# Side-chain swaps in an antibody Fv against a Moraxella HicB antitoxin

The target was a type II toxin-antitoxin system HicB family antitoxin from an unclassified Moraxella.

Target sequence: MTNTMTINDHEAIITFDSEIGLFYGEFIGLNGSAGFYGDSTDDLYEQGALSLHRFLEVCSEQGINPYQS

Starting Fv, with its heavy chain (HC) and light chain (LC) each numbered sequentially: VH: EVQLQQFGAELVKPGASVKISCKASGYTITDGYIDWVKQSHGKSLEWIGDIDPGSGLIVYNQKFKGKATLTVDKSSSTAYMELRSLTSEDTAIYYCARGRSIYIDHWGQGTSVTVSS VL: DIVMTQSPSSLSVSAGEKVTMSCKSSQSLRILKDGIYALAWYQQKPGQPPKLLISGASKRASGVPDRFTGSGSGTDFTLTISSVQAEDLAVYYCQNYLNLRFTFGAGTKLELK

Predicted structure:
Amino acid sequence: MTNTMTINDHEAIITFDSEIGLFYGEFIGLNGSAGFYGDSTDDLYEQGALSLHRFLEVCSEQGINPYQS
Amino acid sequence: EVQLQQFGAELVKPGASVKISCKASGYTITDGYIDWVKQSHGKSLEWIGDIDPGSGLIVYNQKFKGKATLTVDKSSSTAYMELRSLTSEDTAIYYCARGRSIYIDHWGQGTSVTVSS
Amino acid sequence: DIVMTQSPSSLSVSAGEKVTMSCKSSQSLRILKDGIYALAWYQQKPGQPPKLLISGASKRASGVPDRFTGSGSGTDFTLTISSVQAEDLAVYYCQNYLNLRFTFGAGTKLELK
Repeated sequence: MTNTMTINDHEAIITFDSEIGLFYGEFIGLNGSAGFYGDSTDDLYEQGALSLHRFLEVCSEQGINPYQS
Repeated sequence: EVQLQQFGAELVKPGASVKISCKASGYTITDGYIDWVKQSHGKSLEWIGDIDPGSGLIVYNQKFKGKATLTVDKSSSTAYMELRSLTSEDTAIYYCARGRSIYIDHWGQGTSVTVSS
Repeated sequence: DIVMTQSPSSLSVSAGEKVTMSCKSSQSLRILKDGIYALAWYQQKPGQPPKLLISGASKRASGVPDRFTGSGSGTDFTLTISSVQAEDLAVYYCQNYLNLRFTFGAGTKLELK
């Protein structure tokens, strides 16, 4: 099992959260935090795409480069 | 003026389903998420989930997966939430709201759902 | 889930007094490295839906009077009302927006003597 996934050309690190019984993903290489949860590979792709989109919206609203601090 | 119109009250029997509507006006419904929030009497607010009207993609609070189903009809600018298998614990006011990426900026008036014993 | 703890559960103050209420999160709410926090405050007056007061921990929403101030960072956030007015009678809720798992605090009820 790999610890990473590529979602919309972005890499995320995947870990299992045993307290809630879900996988947790967090994107790397971003100017902030964009995490997500899923119960399957397909769910992780969908939820990761949503999390990334919302992070990019925050950056757009704040006038901040999503990849540069 | 941004408005999210909800209608007053629903009285339903245990085990039944209810579908609550939320009509958006004063903006294009795809400009923002539609969030749903539960408020039980004497209790705090609980986030149920939201839907992106543009893509139709949904984020649910895990507690409400299987309980709530969120949909949107863009042609009528109306969002819906269906609650299934109702019990007395589902008796609450249900708000729809326009979500932004890190806050909710407009709330509907709420629909009161009462599940009879 | 991120647990949001609000204190006190209720306050009773006289008009004109300064009020401070606390919202603490079980995890840091920093969403951007430059200090943007995924934390909002809402006011709910009796018989009404909630209304946005503060976003990003400290940004007042349009039309919110200057007497309302949001502050804090990391896990500790504060809403301050510098001079309470009669119209401020409400329950105040904080909410986190991190990682697609959004949770509310239990609220602080503000009453006037």

All structures and effects on binding described here were computational predictions, not measurements.

Mutant 1. HC Y33E+S101I changed two loops of the starting design. HC Y33, in CDR-H1, had rested against target R54 and hydrogen bonded to target E57, while HC S101, in CDR-H3, had hydrogen bonded to target E61. The pair was predicted to destabilize the complex severely. No reliable binding arrangement emerged, so the new contacts were unknown. A glutamate near target E57 may have been repelled, and isoleucine could not supply the serine's hydroxyl, but the two effects were not separated. The starting design remained the current lead.

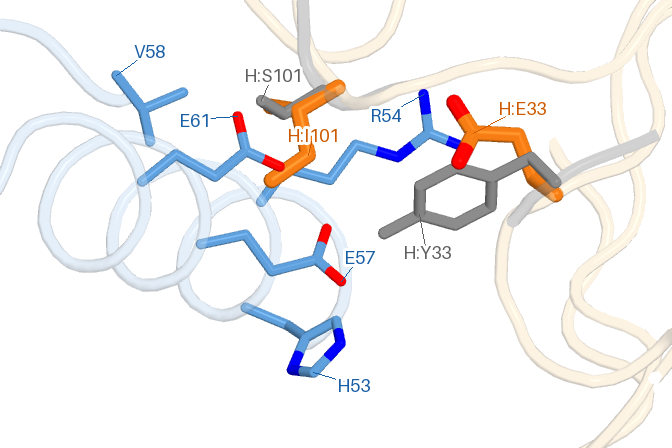
HC Y33E+S101I is overlaid on the earlier pose near target H53, R54, E57, V58 and E61, with old side chains in gray, new ones in orange and target residues in blue. These views use one predicted model apiece and draw its polar contacts as dashes; the text follows the consensus of the predictions, so the two can differ.

Mutant 2. HC Y33Q + LC L100Y replaced the same tyrosine, the partner of target R54 and E57, along with a CDR-L3 leucine that had lain against the helical target residues L50, S51 and R54. Predicted affinity was far lower. The Fv could not be placed with confidence. The tyrosine at LC 100 might have been too bulky for its place against the helix, although this mutant alone could not show which swap was responsible.

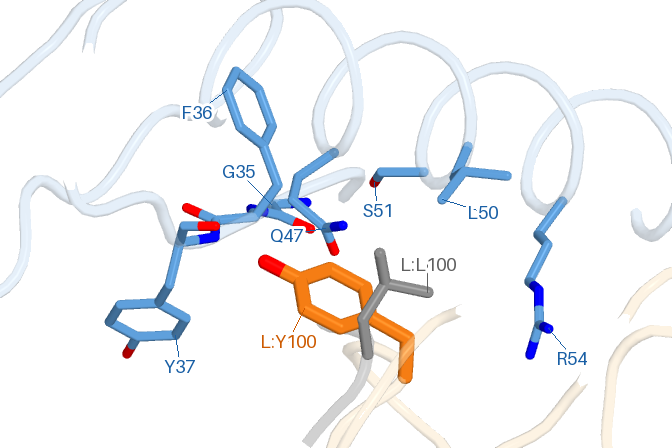
LC L100Y is overlaid on the earlier pose among target G35, Y37, Q47, L50, S51 and R54.

Mutant 3. LC L32D put an acid in CDR-L1, where the leucine had made nonpolar contacts with target F55 and V58. The result was a predicted loss. The modelled pose was too uncertain to interpret, but a likely reason was the cost of taking a carboxylate out of water and setting it against hydrophobic side chains that offered no polar bonds in return.

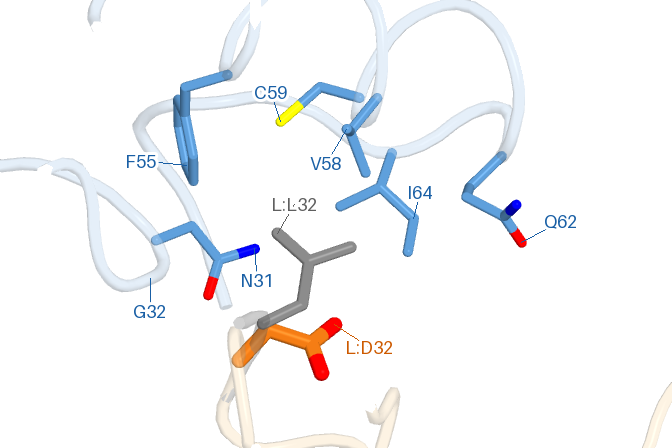
LC L32D is superimposed on the earlier pose beside target F55, V58, Q62 and I64.

Mutant 4. LC L32P exchanged that same leucine, the neighbor of target F55 and V58, for proline. This too was predicted to destabilize the complex, and again no dependable pose resulted. Proline carried no charge, so the simplest explanation covering both mutants was the removal of a nonpolar side chain long enough to reach the patch. Its ring may also have distorted the flanking LC I31 and K33, whose backbones had hydrogen bonded to those of target S33 and N31.

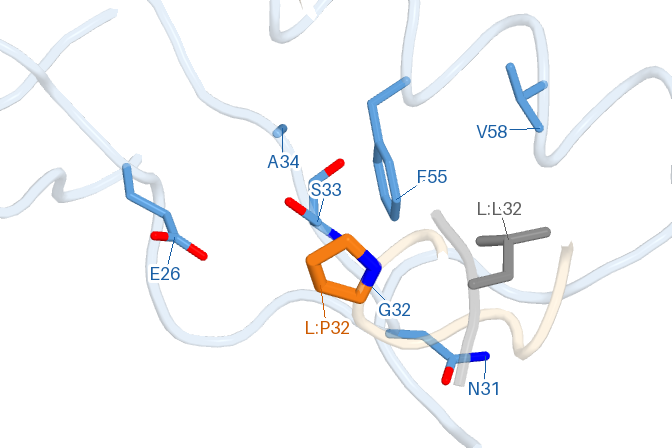
LC L32P is superimposed on the earlier pose near target N31, S33, F55 and V58.

Mutant 5. HC L57Y+S101A altered a CDR-H2 leucine that had touched target L50 and the CDR-H3 serine that had bonded to target E61. Together the swaps brought a large predicted gain, and this mutant became the current lead. HC Y57 covered both target E46 and L50, while HC A101 sat against target R54 and E57 and hydrogen bonded to that arginine through its backbone. Elsewhere, HC Y33 gained a hydrogen bond to target H53, HC I102 met target V58, and LC I36 met target Q62. The small alanine may have let CDR-H3 settle closer to the helix, but neither swap could take the credit from this comparison.

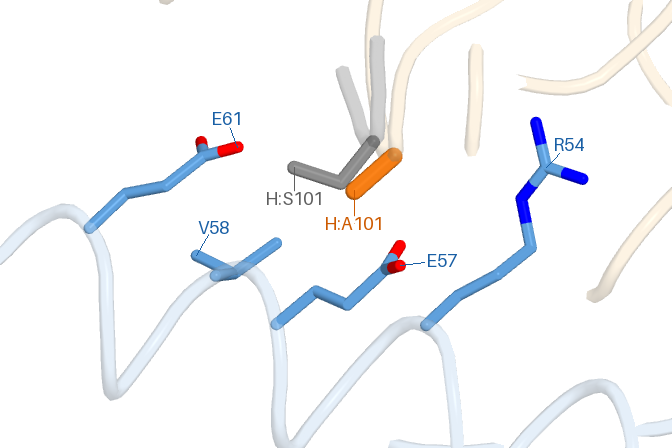
HC S101A is shown with target R54, E57, V58 and E61.

Mutant 6. HC Y57W + LC N99E replaced the tyrosine lying over target E46 and L50 and a CDR-L3 asparagine that had nestled against target G35 and hydrogen bonded to its backbone. Predicted affinity was lower than for the current lead. The tryptophan touched target L50 and H53, and the glutamate touched target Y24, G35 and Y37 without that hydrogen bond. HC A101 stopped packing against target R54, and LC L32 and I36 lost contact with target Q62. Losing the asparagine's amide was a plausible cause, as was a shift forced by the larger ring.

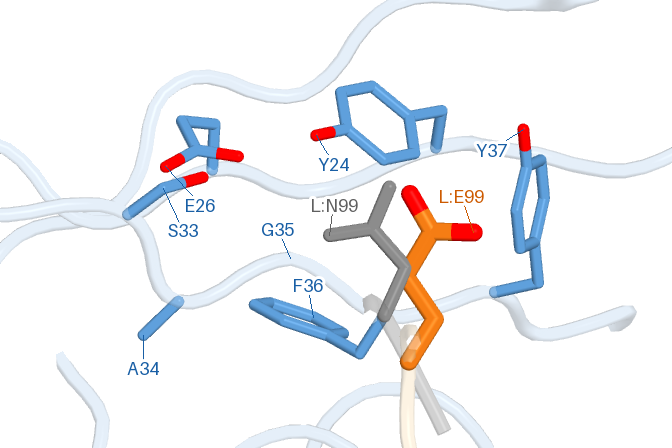
LC N99E is shown beside target Y24, E26, G35 and Y37.

Mutant 7. HC D52A trimmed a CDR-H2 aspartate that had only grazed target L50. The swap was predicted to stabilize the complex and was carried forward. Alanine made equally little contact with target L50, while farther away LC I31 gained a contact with target F55 and LC L32 lost one with target Q62. The local contacts did not explain the gain. Possibly it helped to remove a charge from beside a hydrophobic residue on a generally acidic target.

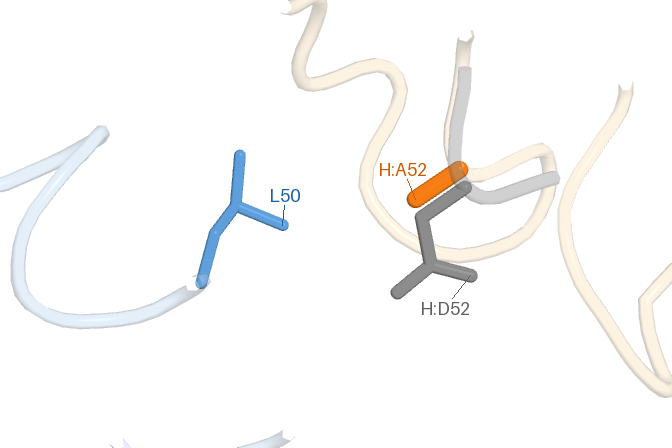
HC D52A is shown next to target L50.

Mutant 8. HC I58T changed a CDR-H2 residue that had hydrogen bonded to target Q47 through its backbone. Predicted affinity was higher, making this the current lead. Threonine kept the backbone bond, and HC Y33 added packing against target E57. No new contact at the swapped position accounted for the result, so the benefit may have been indirect, with a smaller, more polar side chain subtly adjusting the loop.

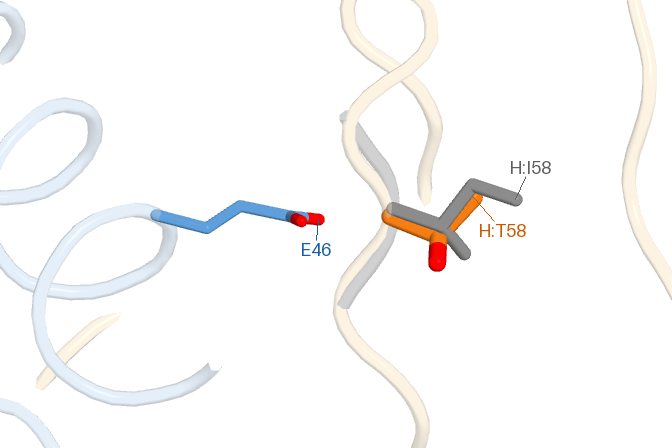
HC I58T is shown with target E46.

Mutant 9. LC D34K reversed the charge of a CDR-L1 residue that had lightly brushed target N31 and I64. A large predicted loss followed. The model gave no trustworthy pose, and the aspartate's sparse contacts offered little explanation. It may have supported the shape of its loop, or a lysine directly after LC K33 may have concentrated too much positive charge there.

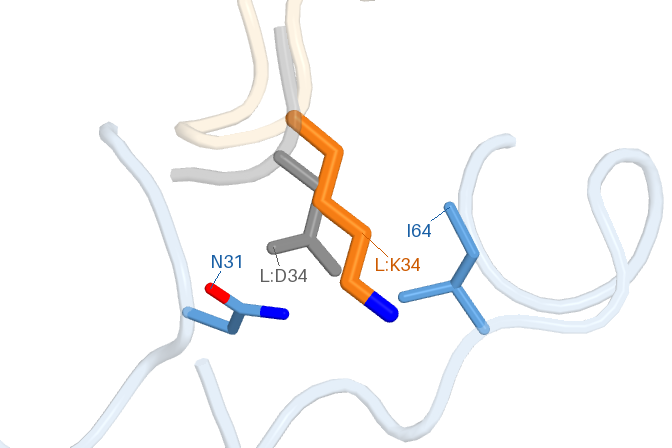
LC D34K is shown near target N31 and I64.

Mutant 10. HC Y57L restored the original leucine where tyrosine had been covering target E46 and L50. Predicted affinity was essentially unchanged, and the current lead kept its tyrosine. Leucine reached both of the same target residues, and the backbone of HC R100 gained a hydrogen bond to target R54. The aromatic ring therefore appeared dispensable. This pointed to HC S101A as the main source of the gain in mutant 5, with the caveat that two nearby CDR-H2 positions had changed since then.

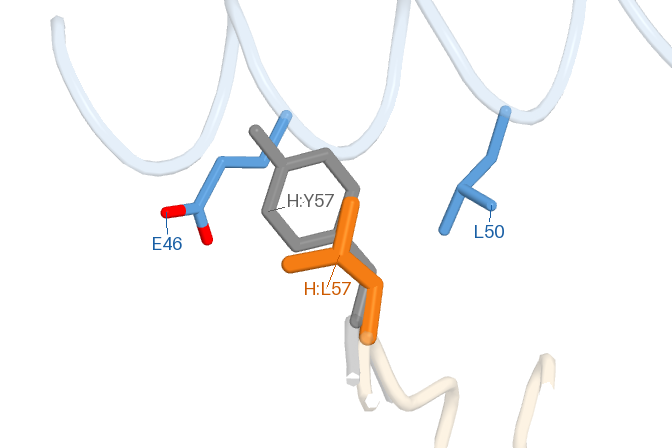
HC Y57L is shown against target E46 and L50.

Mutant 11. HC Y57R + LC L100E introduced two charges, one where tyrosine had contacted target E46 and L50 and one where leucine had contacted target Q47, L50 and S51. The combination was predicted to destabilize the complex greatly. With no credible pose, there was no evidence of salt bridges to target E46 or R54. Both old residues had helped cover target L50, so surrounding that nonpolar side chain with charges was probably costly, though either swap could have dominated.

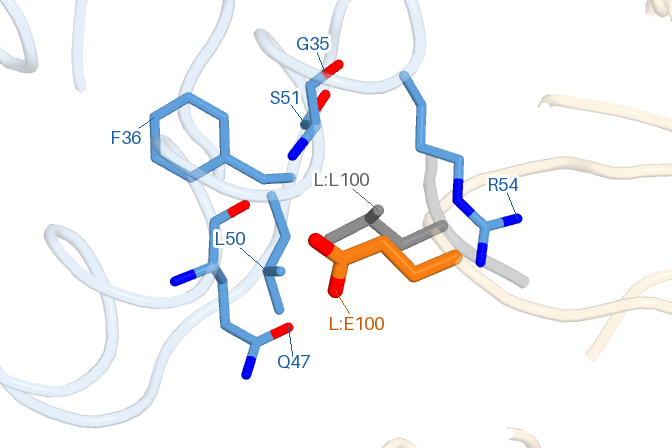
LC L100E is shown among target Q47, L50, S51 and R54.

Mutant 12. LC Y97R replaced a CDR-L3 tyrosine that had leaned on target R54. Predicted affinity was lower. The new arginine sat close to target R54, so repulsion between like charges had probably displaced a favorable contact between an aromatic ring and a cation. Packing was also lost between HC Y33 and target E57 and between LC N99 and target Y37. New contacts of HC Q62 with target L22, LC L100 with target R54, and LC R101 with target I20 evidently did not compensate.

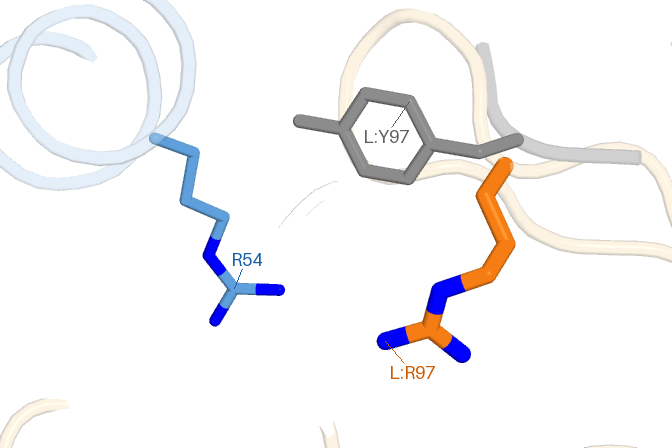
LC Y97R is shown beside target R54.

Mutant 13. HC V59F enlarged a CDR-H2 valine that had made only glancing contact with target Q47 and L50. The predicted loss was large, and the position of the Fv became uncertain. Light contact had not necessarily meant spare room: the rigid phenyl ring may have crowded either the target helix or neighboring antibody residues.

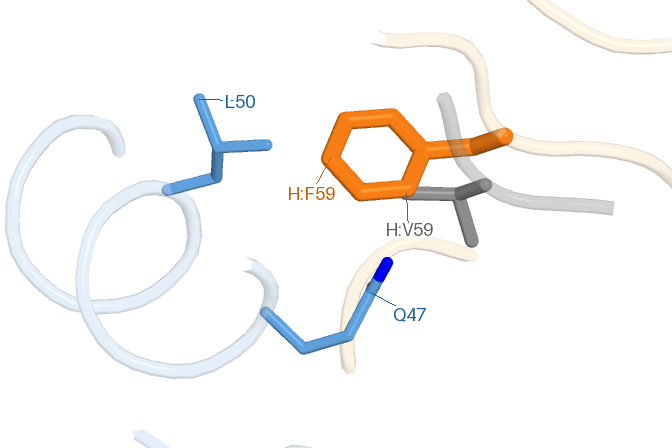
HC V59F is shown near target Q47 and L50.

Mutant 14. LC N99F+L100F placed two aromatic rings side by side in CDR-L3. The asparagine had touched target G35 and Y37 and bonded to the glycine's backbone, and the leucine had rested on target Q47, L50 and S51. Predicted affinity fell far below that of the current lead. No pose was firm enough to reveal new contacts. The pair removed a hydrogen-bonding amide and may have overfilled the space between the target's strand and helix, with each swap's share unresolved.

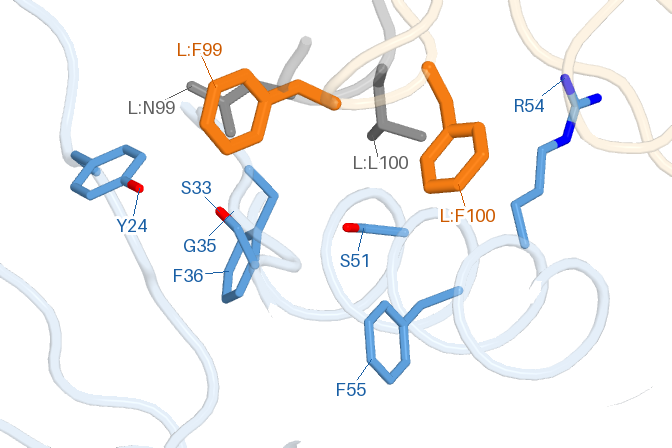
LC N99F+L100F is shown with target Y24, G35, F36, S51, R54 and F55.

Mutant 15. HC Y33Q, this time alone, replaced the tyrosine that had packed against target R54 and E57 and hydrogen bonded to the latter. The swap was predicted to leave the complex about as stable as before, and it was not kept. Glutamine retained the contact with target R54 but not those with target E57, and LC L100 picked up a contact with target R54. The bond to target E57 thus seemed to matter little. This made LC L100Y the likelier cause of the loss in mutant 2, although that pair had been built on the starting design.

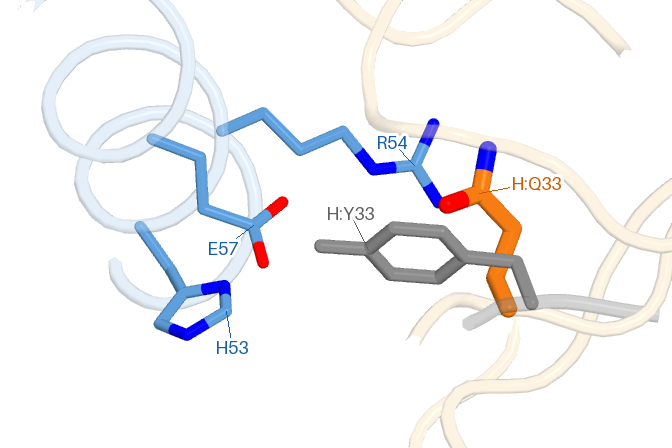
HC Y33Q is shown alongside target H53, R54 and E57.

Mutant 16. LC N99Y changed only the asparagine that had contacted target G35 and Y37 and hydrogen bonded to the G35 backbone. It was predicted to destabilize the complex strongly. Tyrosine lay against target Y24, G35 and Y37, but the hydrogen bond was gone. Extra packing apparently could not stand in for a short, well-placed amide, a reading also consistent with the paired mutants that had put glutamate or phenylalanine here.

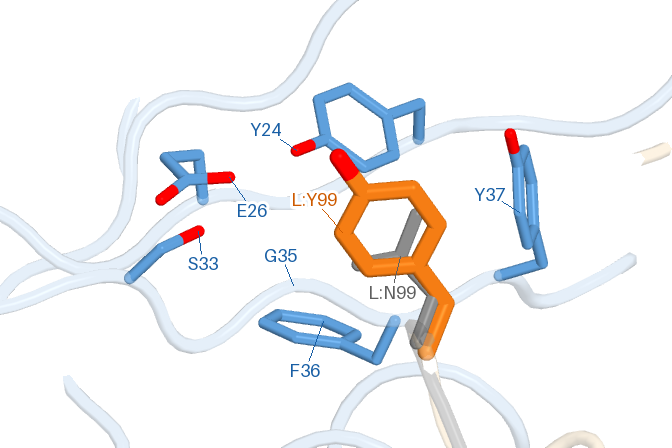
LC N99Y is shown near target Y24, S33, G35 and Y37.

The best design overall was mutant 8, which carried HC D52A+L57Y+I58T+S101A and an unchanged LC. Its predicted affinity was far higher than that of the starting design, and its interface was modelled with confidence.

Final sequence: VH: EVQLQQFGAELVKPGASVKISCKASGYTITDGYIDWVKQSHGKSLEWIGDIAPGSGYTVYNQKFKGKATLTVDKSSSTAYMELRSLTSEDTAIYYCARGRAIYIDHWGQGTSVTVSS VL: DIVMTQSPSSLSVSAGEKVTMSCKSSQSLRILKDGIYALAWYQQKPGQPPKLLISGASKRASGVPDRFTGSGSGTDFTLTISSVQAEDLAVYYCQNYLNLRFTFGAGTKLELK

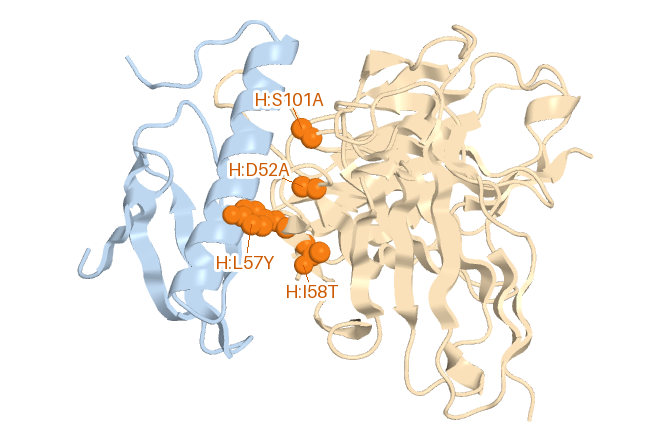
The whole final complex is shown with the target in pale blue, the Fv in pale orange and the side chains of HC D52A+L57Y+I58T+S101A as orange spheres.

The predictions favored a binder that covered the target's helical face from E46 to Q62 while hydrogen bonding to the backbone of the adjacent loop and strand. Target R54 was central, forming a salt bridge with HC D50, packing against HC Y33 and LC Y97, and bonding to the backbone of HC A101. The preferred residues there were tyrosine over arginine at LC 97 and, by inference, a small alanine at HC 101. In CDR-H2, alanine at HC 52 and threonine at HC 58 each gave a predicted gain. HC 57 accepted tyrosine or leucine, and HC 33 accepted tyrosine or glutamine.

In the LC, the predictions favored leucine at position 32 against target F55, asparagine at 99 for the backbone of target G35, and, judging from paired swaps only, leucine at 100 against target L50. They disfavored charges on these nonpolar contacts, a positive charge beside target R54, proline at LC 32, lysine in place of LC D34, and aromatic bulk at HC 59, LC 99 and probably LC 100.